The target is a GNAT family acetyltransferase from Bacteroidales. Its binding site here is built mostly from strands, with contributions from helices and a loop, and mixes hydrophobic side chains with polar and charged ones. The binder is a 113-residue nanobody.

Target sequence: MYPIKLQKTGMLTIQKVTVADCELINKMAGEVFPATYKEILSPEQLDYMMDWMYAPENIRKQMEEEGHVYFIAYKEGKPCGYVSVQQQEKDIFHLQKIYVLPHFQGSHCGSFLFKEAIKYIKEIHPEPCLMELNVNRNNKALQFYQHMGMRKLREGDFPIGNGYYMNDYIMGLDI

Starting nanobody: QVQLQESGGGLVQPGGSLRLSCAASGTRIYRNEMGWYRQAPGKERELVASIFYYGNTEYAESVEGRFTISRDNVKNTLYLQMNSLKPEDTAMYYCRDEDEDSWGQGTQVTVSS

Modelled complex:
């Protein structure tokens, strides 16, 4: 059980996702993921990534077989963003996805999702740990993560198949 | 030093299933591109399946739909689930860390009636 109490931070709530919500995640991702990377990645690479990252059956596999835990944030009852977390090592968790729908950007939803991910990790792993995430070097969100206290740990050009690469920083935060 | 140890091979009838494991040490497999390869007697070693840093996968045409590569990041173990096995799948199977250019010693899979 992951109870989220309503807060006065813009009437934001959060719910842990089940496999019944895979279609909703796919719909939200369709709104935000291509728009986020349109100036960074080719349309062909975006289509390839949308399929393997966000096809509903692949989201289900992530949750049921690969240990991803998703949450959806709601602002005044409307879905506004999502976040997912995956454990990588005993004391390392990875924030695999964090996105705010375009209509809700600038509404504190991003920081809410970030803080709720940390809260979740600390609930299931109270011992000190490292939370990592990847951010494309050309993604404006880099400044947001630095503001939230994350530091660059390393960088890489990561092959993802079909001759495509992701050119990322790996950011970390001790929590 | 990277070490990879395969297990799970054996003798199986056509249509059967096997699950191969590759236990890794000296590296964290979730950070690397990993692959399964196979080599039949008298043939060159061929790529069967790959899993990339972001968790996406690719398969050889001959095994697509029948084989599944996966990993358990916390256990640092790579897997190959092999279903609907055919005599043509008989080979020594190897895991490989593509970034470290490291190979395991292999595990034999034999499919015969």
């Amino acid at each position: 059980m992951y109870p989220i109490k309503l807060q006065k931070t813009g009437m934001l709530t959060i719910q842990k996702v089940t496999v019944a919500d895979c279609e909703l995640i796919n719909k939200m991702a369709g709104e935000v993921f291509p728009a986020t990377y349109k100036e960074i990645l080719s349309p062909e690479q975006l289509d390839y990534m949308m399929d393997w990252m966000y096809a509903p059956e692949n989201i289900r596999k992530q949750m049921e077989e690969e240990g991803h835990v998703y949450f959806i944030a709601y602002k005044e009852g409307k879905p506004c963003g999502y976040v997912s977390v995956q454990q990588q090592e005993k004391d390392i968790f990875h924030l695999q996805k964090i996105y705010v729908l375009p209509h809700f950007q600038g509404s504190h939803c991003g920081s809410f999702l970030f803080k709720e991910a940390i809260k979740y990790i600390k609930e299931i792993h109270p011992e000190p740990c490292l939370m990592e995430l990847n951010v494309n070097r050309n993604n404006k969100a880099l400044q947001f993560y630095q503001h939230m206290g994350m530091r660059k740990l390393r960088e890489g050009d990561f092959p993802i198949g079909n001759g495509y690469y992701m050119n990322d920083y790996i950011m970390g935060l001790d929590i | 030093q990277v070490q990879l140890q395969e297990s799970g091979g054996g003798l199986v009838q056509p249509g059967g299933s096997l699950r191969l494991s590759c236990a890794a040490s000296g590296t964290r497999i979730y950070r690397n591109e990993m692959g399964w390869y196979r080599q039949a007697p008298g043939k060159e070693r061929e790529l069967v399946a790959s899993i990339f840093y972001y968790g996406n996968t690719e398969y050889a045409e001959s095994v697509e739909g029948r084989f599944t590569i996966s990993r358990d990041n916390v256990k640092n173990t790579l897997y190959l689930q092999m279903n609907s096995l055919k005599p043509e799948d008989t080979a020594m199977y190897y895991c490989r860390d593509e970034d470290e250019d490291s190979w395991g010693q292999g595990t034999q899979v034999t499919v015969s009636s």

Every structure and outcome below comes from computation, and none from measurement. Residues are numbered sequentially along each chain, without an antibody numbering scheme.

At the start, the nanobody's CDR1 loop and framework residues Asn73 and Val74 meet the target's Gln87 to Glu89. CDR2 lies against the target's Tyr48, Trp52, Asn134 and the stretch from Phe158 to Asp168. Each variant makes one replacement in the parent sequence, meaning the best design so far, and is judged against it.

Consider glutamate 58 to lysine in CDR2, which is predicted to improve binding. Glutamate hydrogen-bonds to the backbone of the target's Asn162, and lysine bonds to the same residue, so the contacts offer no clear reason for the gain. Lys58 is carried forward.

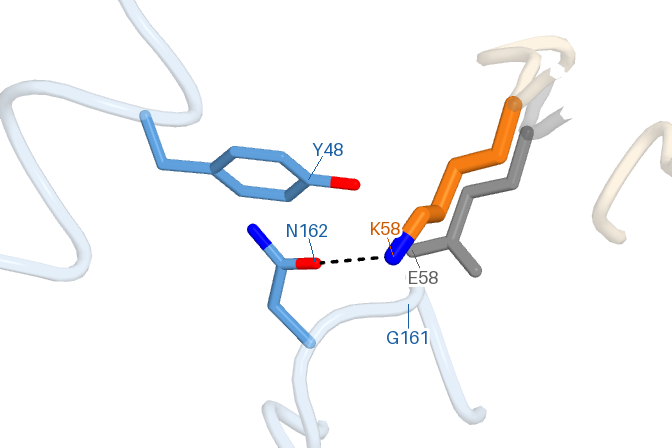
Glutamate 58 to lysine, with the old side chain in gray, the new one in orange, and the target's Tyr48, Gly161 and Asn162 in blue. Dashes in these pictures mark polar contacts in a single prediction; only those that persist from model to model count as bonds in the text.

Relative to the parent sequence, tyrosine 30 to aspartate in CDR1 greatly weakens the modelled association. Tyrosine rests against the target's Gln88 and Glu89 and hydrogen-bonds to the latter. With aspartate, the nanobody cannot be placed reliably, perhaps because the replacement removes that bond and brings a negative charge toward Glu89.

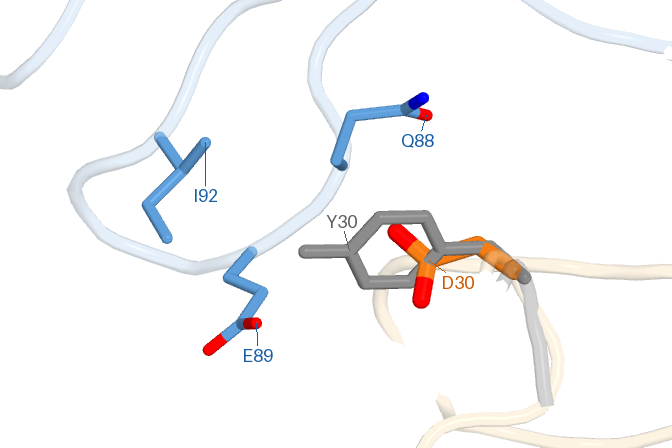
Tyrosine 30 to aspartate, overlaid on the parent's pose beside the target's Gln88, Glu89 and Ile92.

With phenylalanine 52 changed to asparagine in CDR2, the nanobody is expected to be a far poorer binder. The ring lies against the target's Ile160 and Gly161, a surface that a small polar amide probably covers badly. No dependable binding arrangement emerges.

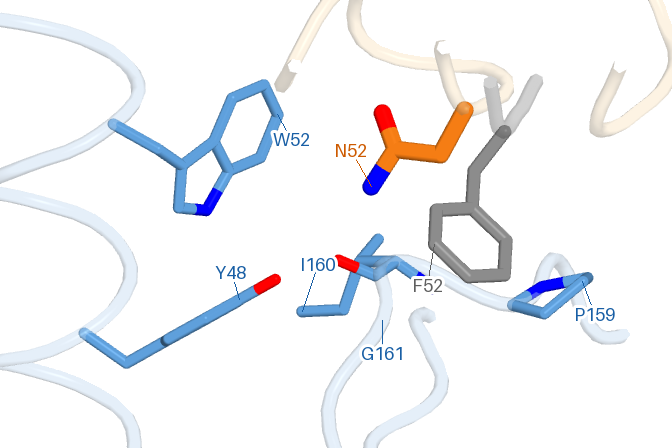
Phenylalanine 52 to asparagine, near the target's Tyr48, Trp52 and Pro159 to Gly161.

When arginine 28 in CDR1 is changed to tyrosine, predicted binding weakens sharply. Tyrosine still touches the target's Glu89 but cannot reproduce arginine's salt bridge, suggesting that the charge matters. Elsewhere, the binder's Asn73 loses its hydrogen bond to target Gln88, and its Tyr53 stops packing against target Asn134.

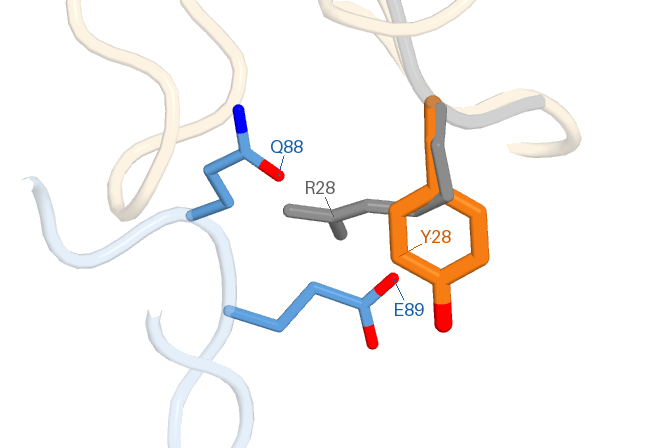
Arginine 28 to tyrosine, beside the target's Gln88 and Glu89.

Take phenylalanine 52 to serine, which makes computed binding much worse. Serine is probably too small and polar to replace the ring against the target's Ile160 and Gly161, and the nanobody's position becomes uncertain.

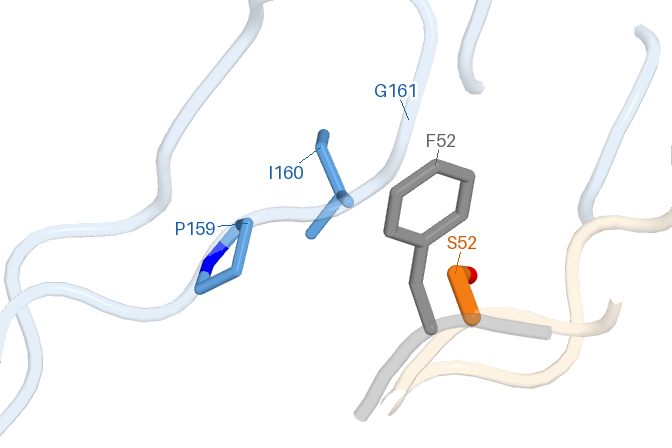
Phenylalanine 52 to serine, with the target's Pro159, Ile160 and Gly161.

Compared with the parent sequence, asparagine 56 to valine in CDR2 severely weakens the predicted association. Asparagine nestles against the target's Trp52 and Ile160 while hydrogen-bonding to Tyr48 and the Ile160 backbone. Valine's side chain can make no such bonds, which may explain why no convincing complex forms.

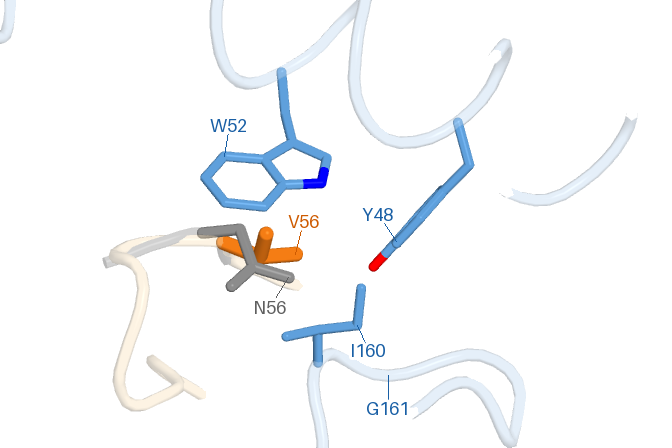
Asparagine 56 to valine, overlaid on the parent's pose among the target's Tyr48, Trp52, Ile160 and Gly161.

With glutamate 33 changed to leucine in CDR1, the model gives a better binder. Glutamate only grazes the target's Pro159, leucine has no consistent partner on the target, and the binder's Tyr53 loses its packing against target Asn134. These contacts do not explain the improvement. Leu33 joins Lys58 in the parent sequence.

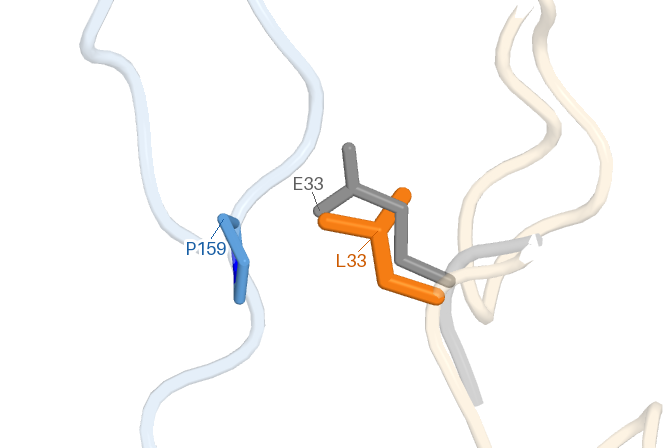
Glutamate 33 to leucine, near the target's Pro159.

When tyrosine 54 in CDR2 is changed to phenylalanine, binding is expected to stay about the same. The ring still sits among the target's Trp52, Asn134, Phe158, Ile160 and Met166, although the hydrogen bonds to Asn134 and Asp168 disappear. The binder's Tyr53 also regains its packing against target Asn134. The ring appears to matter more than the hydroxyl, but with no clear gain, Tyr54 stays.

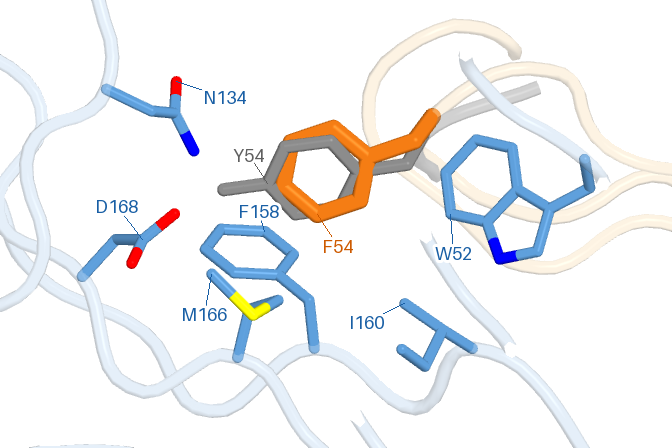
Tyrosine 54 to phenylalanine, among the target's Trp52, Asn134, Phe158, Ile160, Met166 and Asp168.

Consider phenylalanine 52 to arginine, which is predicted to make binding far worse. A flexible, charged side chain seems a poor substitute for the ring on the target's Ile160 and Gly161, and the model finds no trustworthy placement for the nanobody.

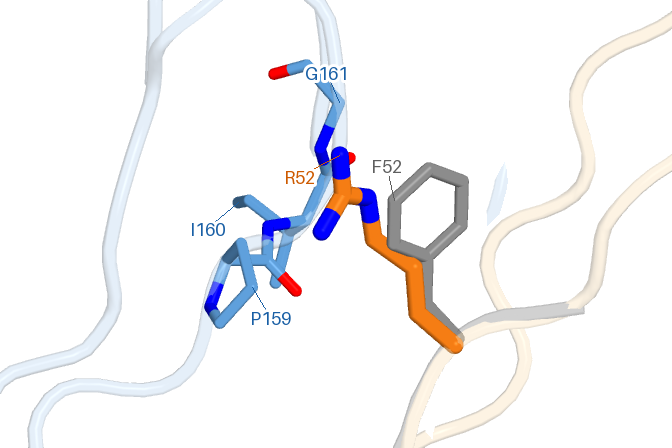
Phenylalanine 52 to arginine, overlaid on the parent's pose by the target's Pro159 to Gly161.

Against the parent sequence, phenylalanine 52 to isoleucine greatly weakens the computed association. Isoleucine keeps contact with the target's Ile160 but loses Gly161, so hydrophobicity alone seems insufficient. The effects spread: the binder's Tyr54 stops packing against target Asn134 and Met166, and its Lys58 loses the bond to target Asn162. A new hydrogen bond from binder Asn56 to target Trp52 and a salt bridge from binder Arg71 to target Glu66 do not compensate.

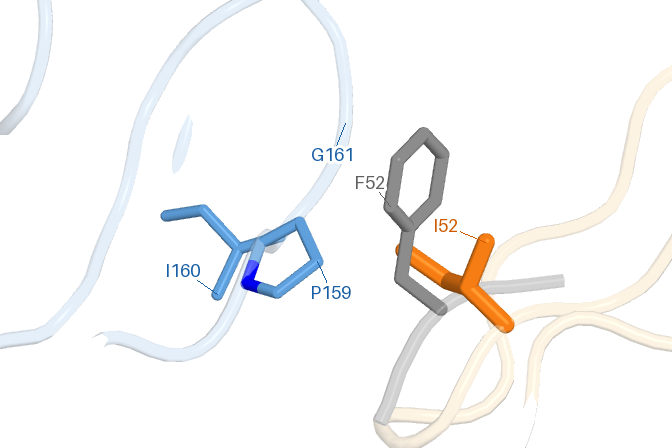
Phenylalanine 52 to isoleucine, beside the target's Pro159, Ile160 and Gly161.

With phenylalanine 52 changed to valine, the nanobody is predicted to be a poorer binder. Valine touches the target's Pro159 and Ile160 but misses Gly161, and the bond from binder Lys58 to target Asn162 again goes. The setback is smaller than with isoleucine, possibly because the binder's Tyr54 keeps its contacts.

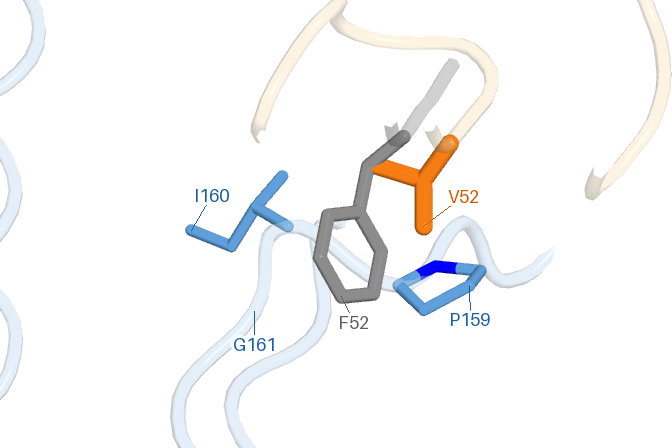
Phenylalanine 52 to valine, with the target's Pro159, Ile160 and Gly161.

When phenylalanine 52 is changed to lysine, modelled binding falls steeply. As with arginine, no reliable complex emerges, consistent with the target's Ile160 and Gly161 preferring a flat, nonpolar face.

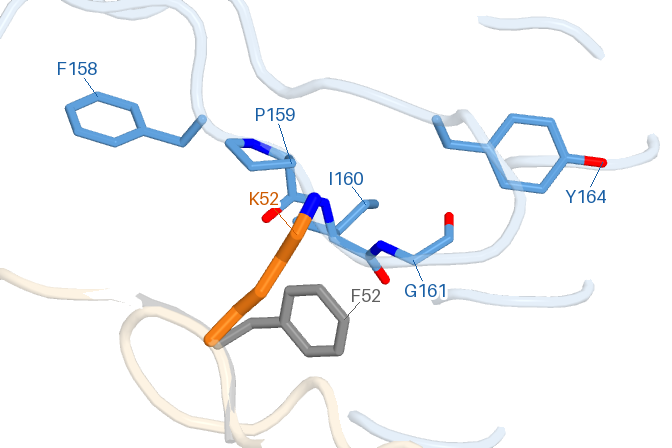
Phenylalanine 52 to lysine, overlaid on the parent's pose near the target's Phe158 to Gly161 and Tyr164.

Take tyrosine 30 to phenylalanine, which is expected to worsen binding greatly. The ring stays against the target's Gln88 but loses both packing and hydrogen bonding with Glu89. The binder's Asn73 also loses its bond to target Gln88, while its Arg31 gains a salt bridge to target Glu132. A hydroxyl that looks dispensable at position 54 appears important here.

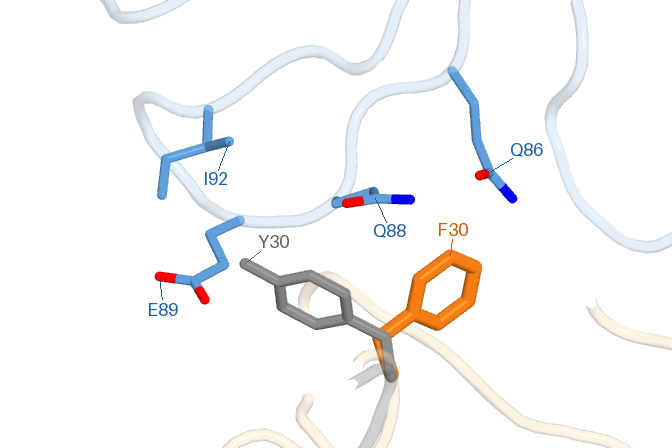
Tyrosine 30 to phenylalanine, beside the target's Gln86, Gln88, Glu89 and Ile92.

Relative to the parent sequence, tyrosine 54 to aspartate leaves the predicted association far weaker. The nanobody has no well-defined placement, plausibly because the replacement empties a largely hydrophobic pocket and puts a negative charge near the target's Asp168.

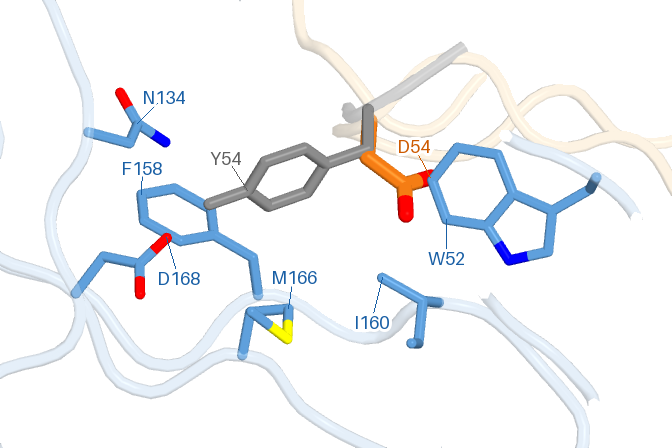
Tyrosine 54 to aspartate, overlaid on the parent's pose among the target's Trp52, Asn134, Phe158, Met166 and Asp168.

With tyrosine 54 changed to valine, the computation yields a much poorer binder. Valine is hydrophobic but probably too short to span the target's Trp52, Phe158, Ile160 and Met166 as a ring does. The binding arrangement is again uncertain.

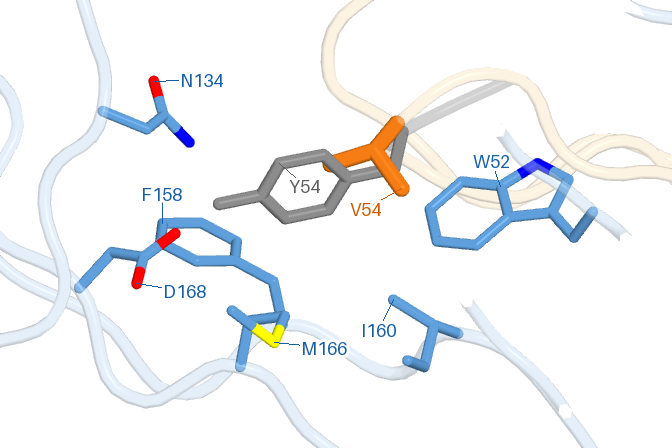
Tyrosine 54 to valine, among the target's Trp52, Phe158, Ile160 and Met166.

When tyrosine 53 in CDR2 is changed to glutamine, binding is predicted to strengthen. Glutamine keeps the contact with the target's Phe158, so a ring seems unnecessary here. The binder's Arg31 gains a salt bridge to target Glu132, which may help, although that bridge also appears in the much poorer Phe30 variant. Gln53 is carried forward.

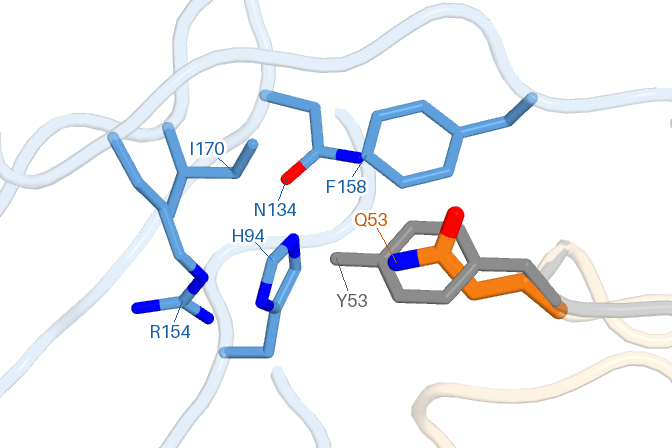
Tyrosine 53 to glutamine, near the target's His94, Asn134, Arg154, Phe158 and Ile170.

Consider asparagine 56 to tyrosine, which worsens computed binding. Tyrosine gives up the hydrogen bonds to the target's Tyr48 and Ile160 backbone, leaves Trp52, and settles on Ile160 and Gly161. The binder's Phe52 loses that same surface, suggesting that the rings compete, and its Lys58 no longer bonds to target Asn162. Asn56 stays.

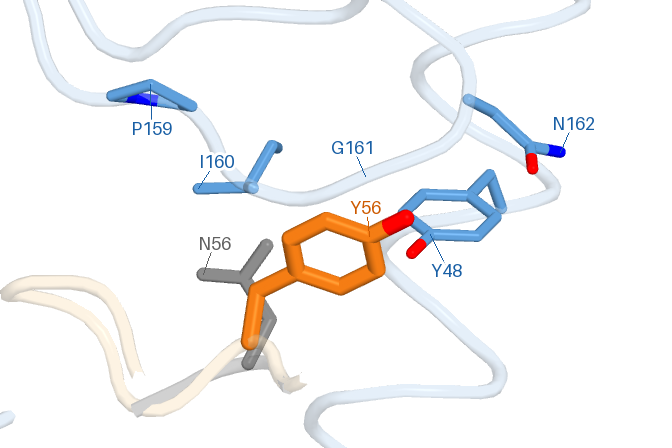
Asparagine 56 to tyrosine, with the parent overlaid on the variant's pose near the target's Tyr48 and Pro159 to Asn162.

The best design combines glutamate 58 to lysine, glutamate 33 to leucine and tyrosine 53 to glutamine. It is predicted to bind far better than the starting nanobody, and its interface is modelled with confidence.

Final nanobody: QVQLQESGGGLVQPGGSLRLSCAASGTRIYRNLMGWYRQAPGKERELVASIFQYGNTKYAESVEGRFTISRDNVKNTLYLQMNSLKPEDTAMYYCRDEDEDSWGQGTQVTVSS

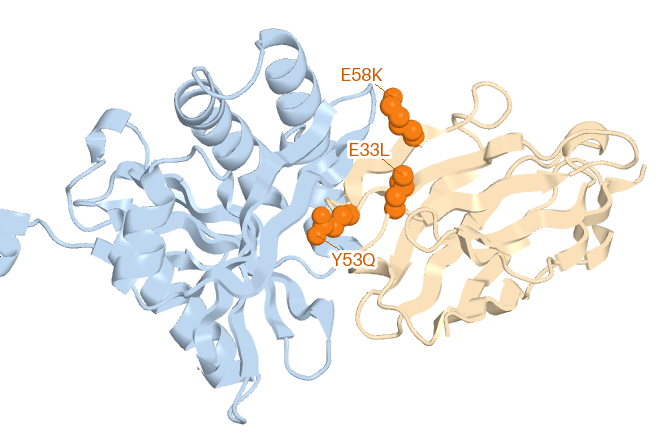
The whole final complex, with the target in pale blue, the binder in pale orange and the side chains that differ from the start as orange spheres.

Against this target, the predictions favor a binder with aromatic anchors in CDR2. Position 52 does best as phenylalanine, lying across the target's Pro159 to Gly161, and position 54 accepts tyrosine or phenylalanine in the pocket lined by the target's Trp52, Phe158, Ile160 and Met166. Beside them, the binder's compact Asn56 supplies hydrogen bonds. In CDR1, the predictions favor the positive charge of Arg28 and the hydroxyl of Tyr30, both directed at the target's Glu89. The gains come around this core, from Leu33, Gln53 and Lys58, for reasons the contacts leave largely open.

The replacements to avoid, by the same predictions, are polar, charged or branched aliphatic side chains at 52, small ones at 54, valine or a bulky ring at 56, and those at 28 or 30 that give up the salt bridge or hydrogen bond to the target's Glu89.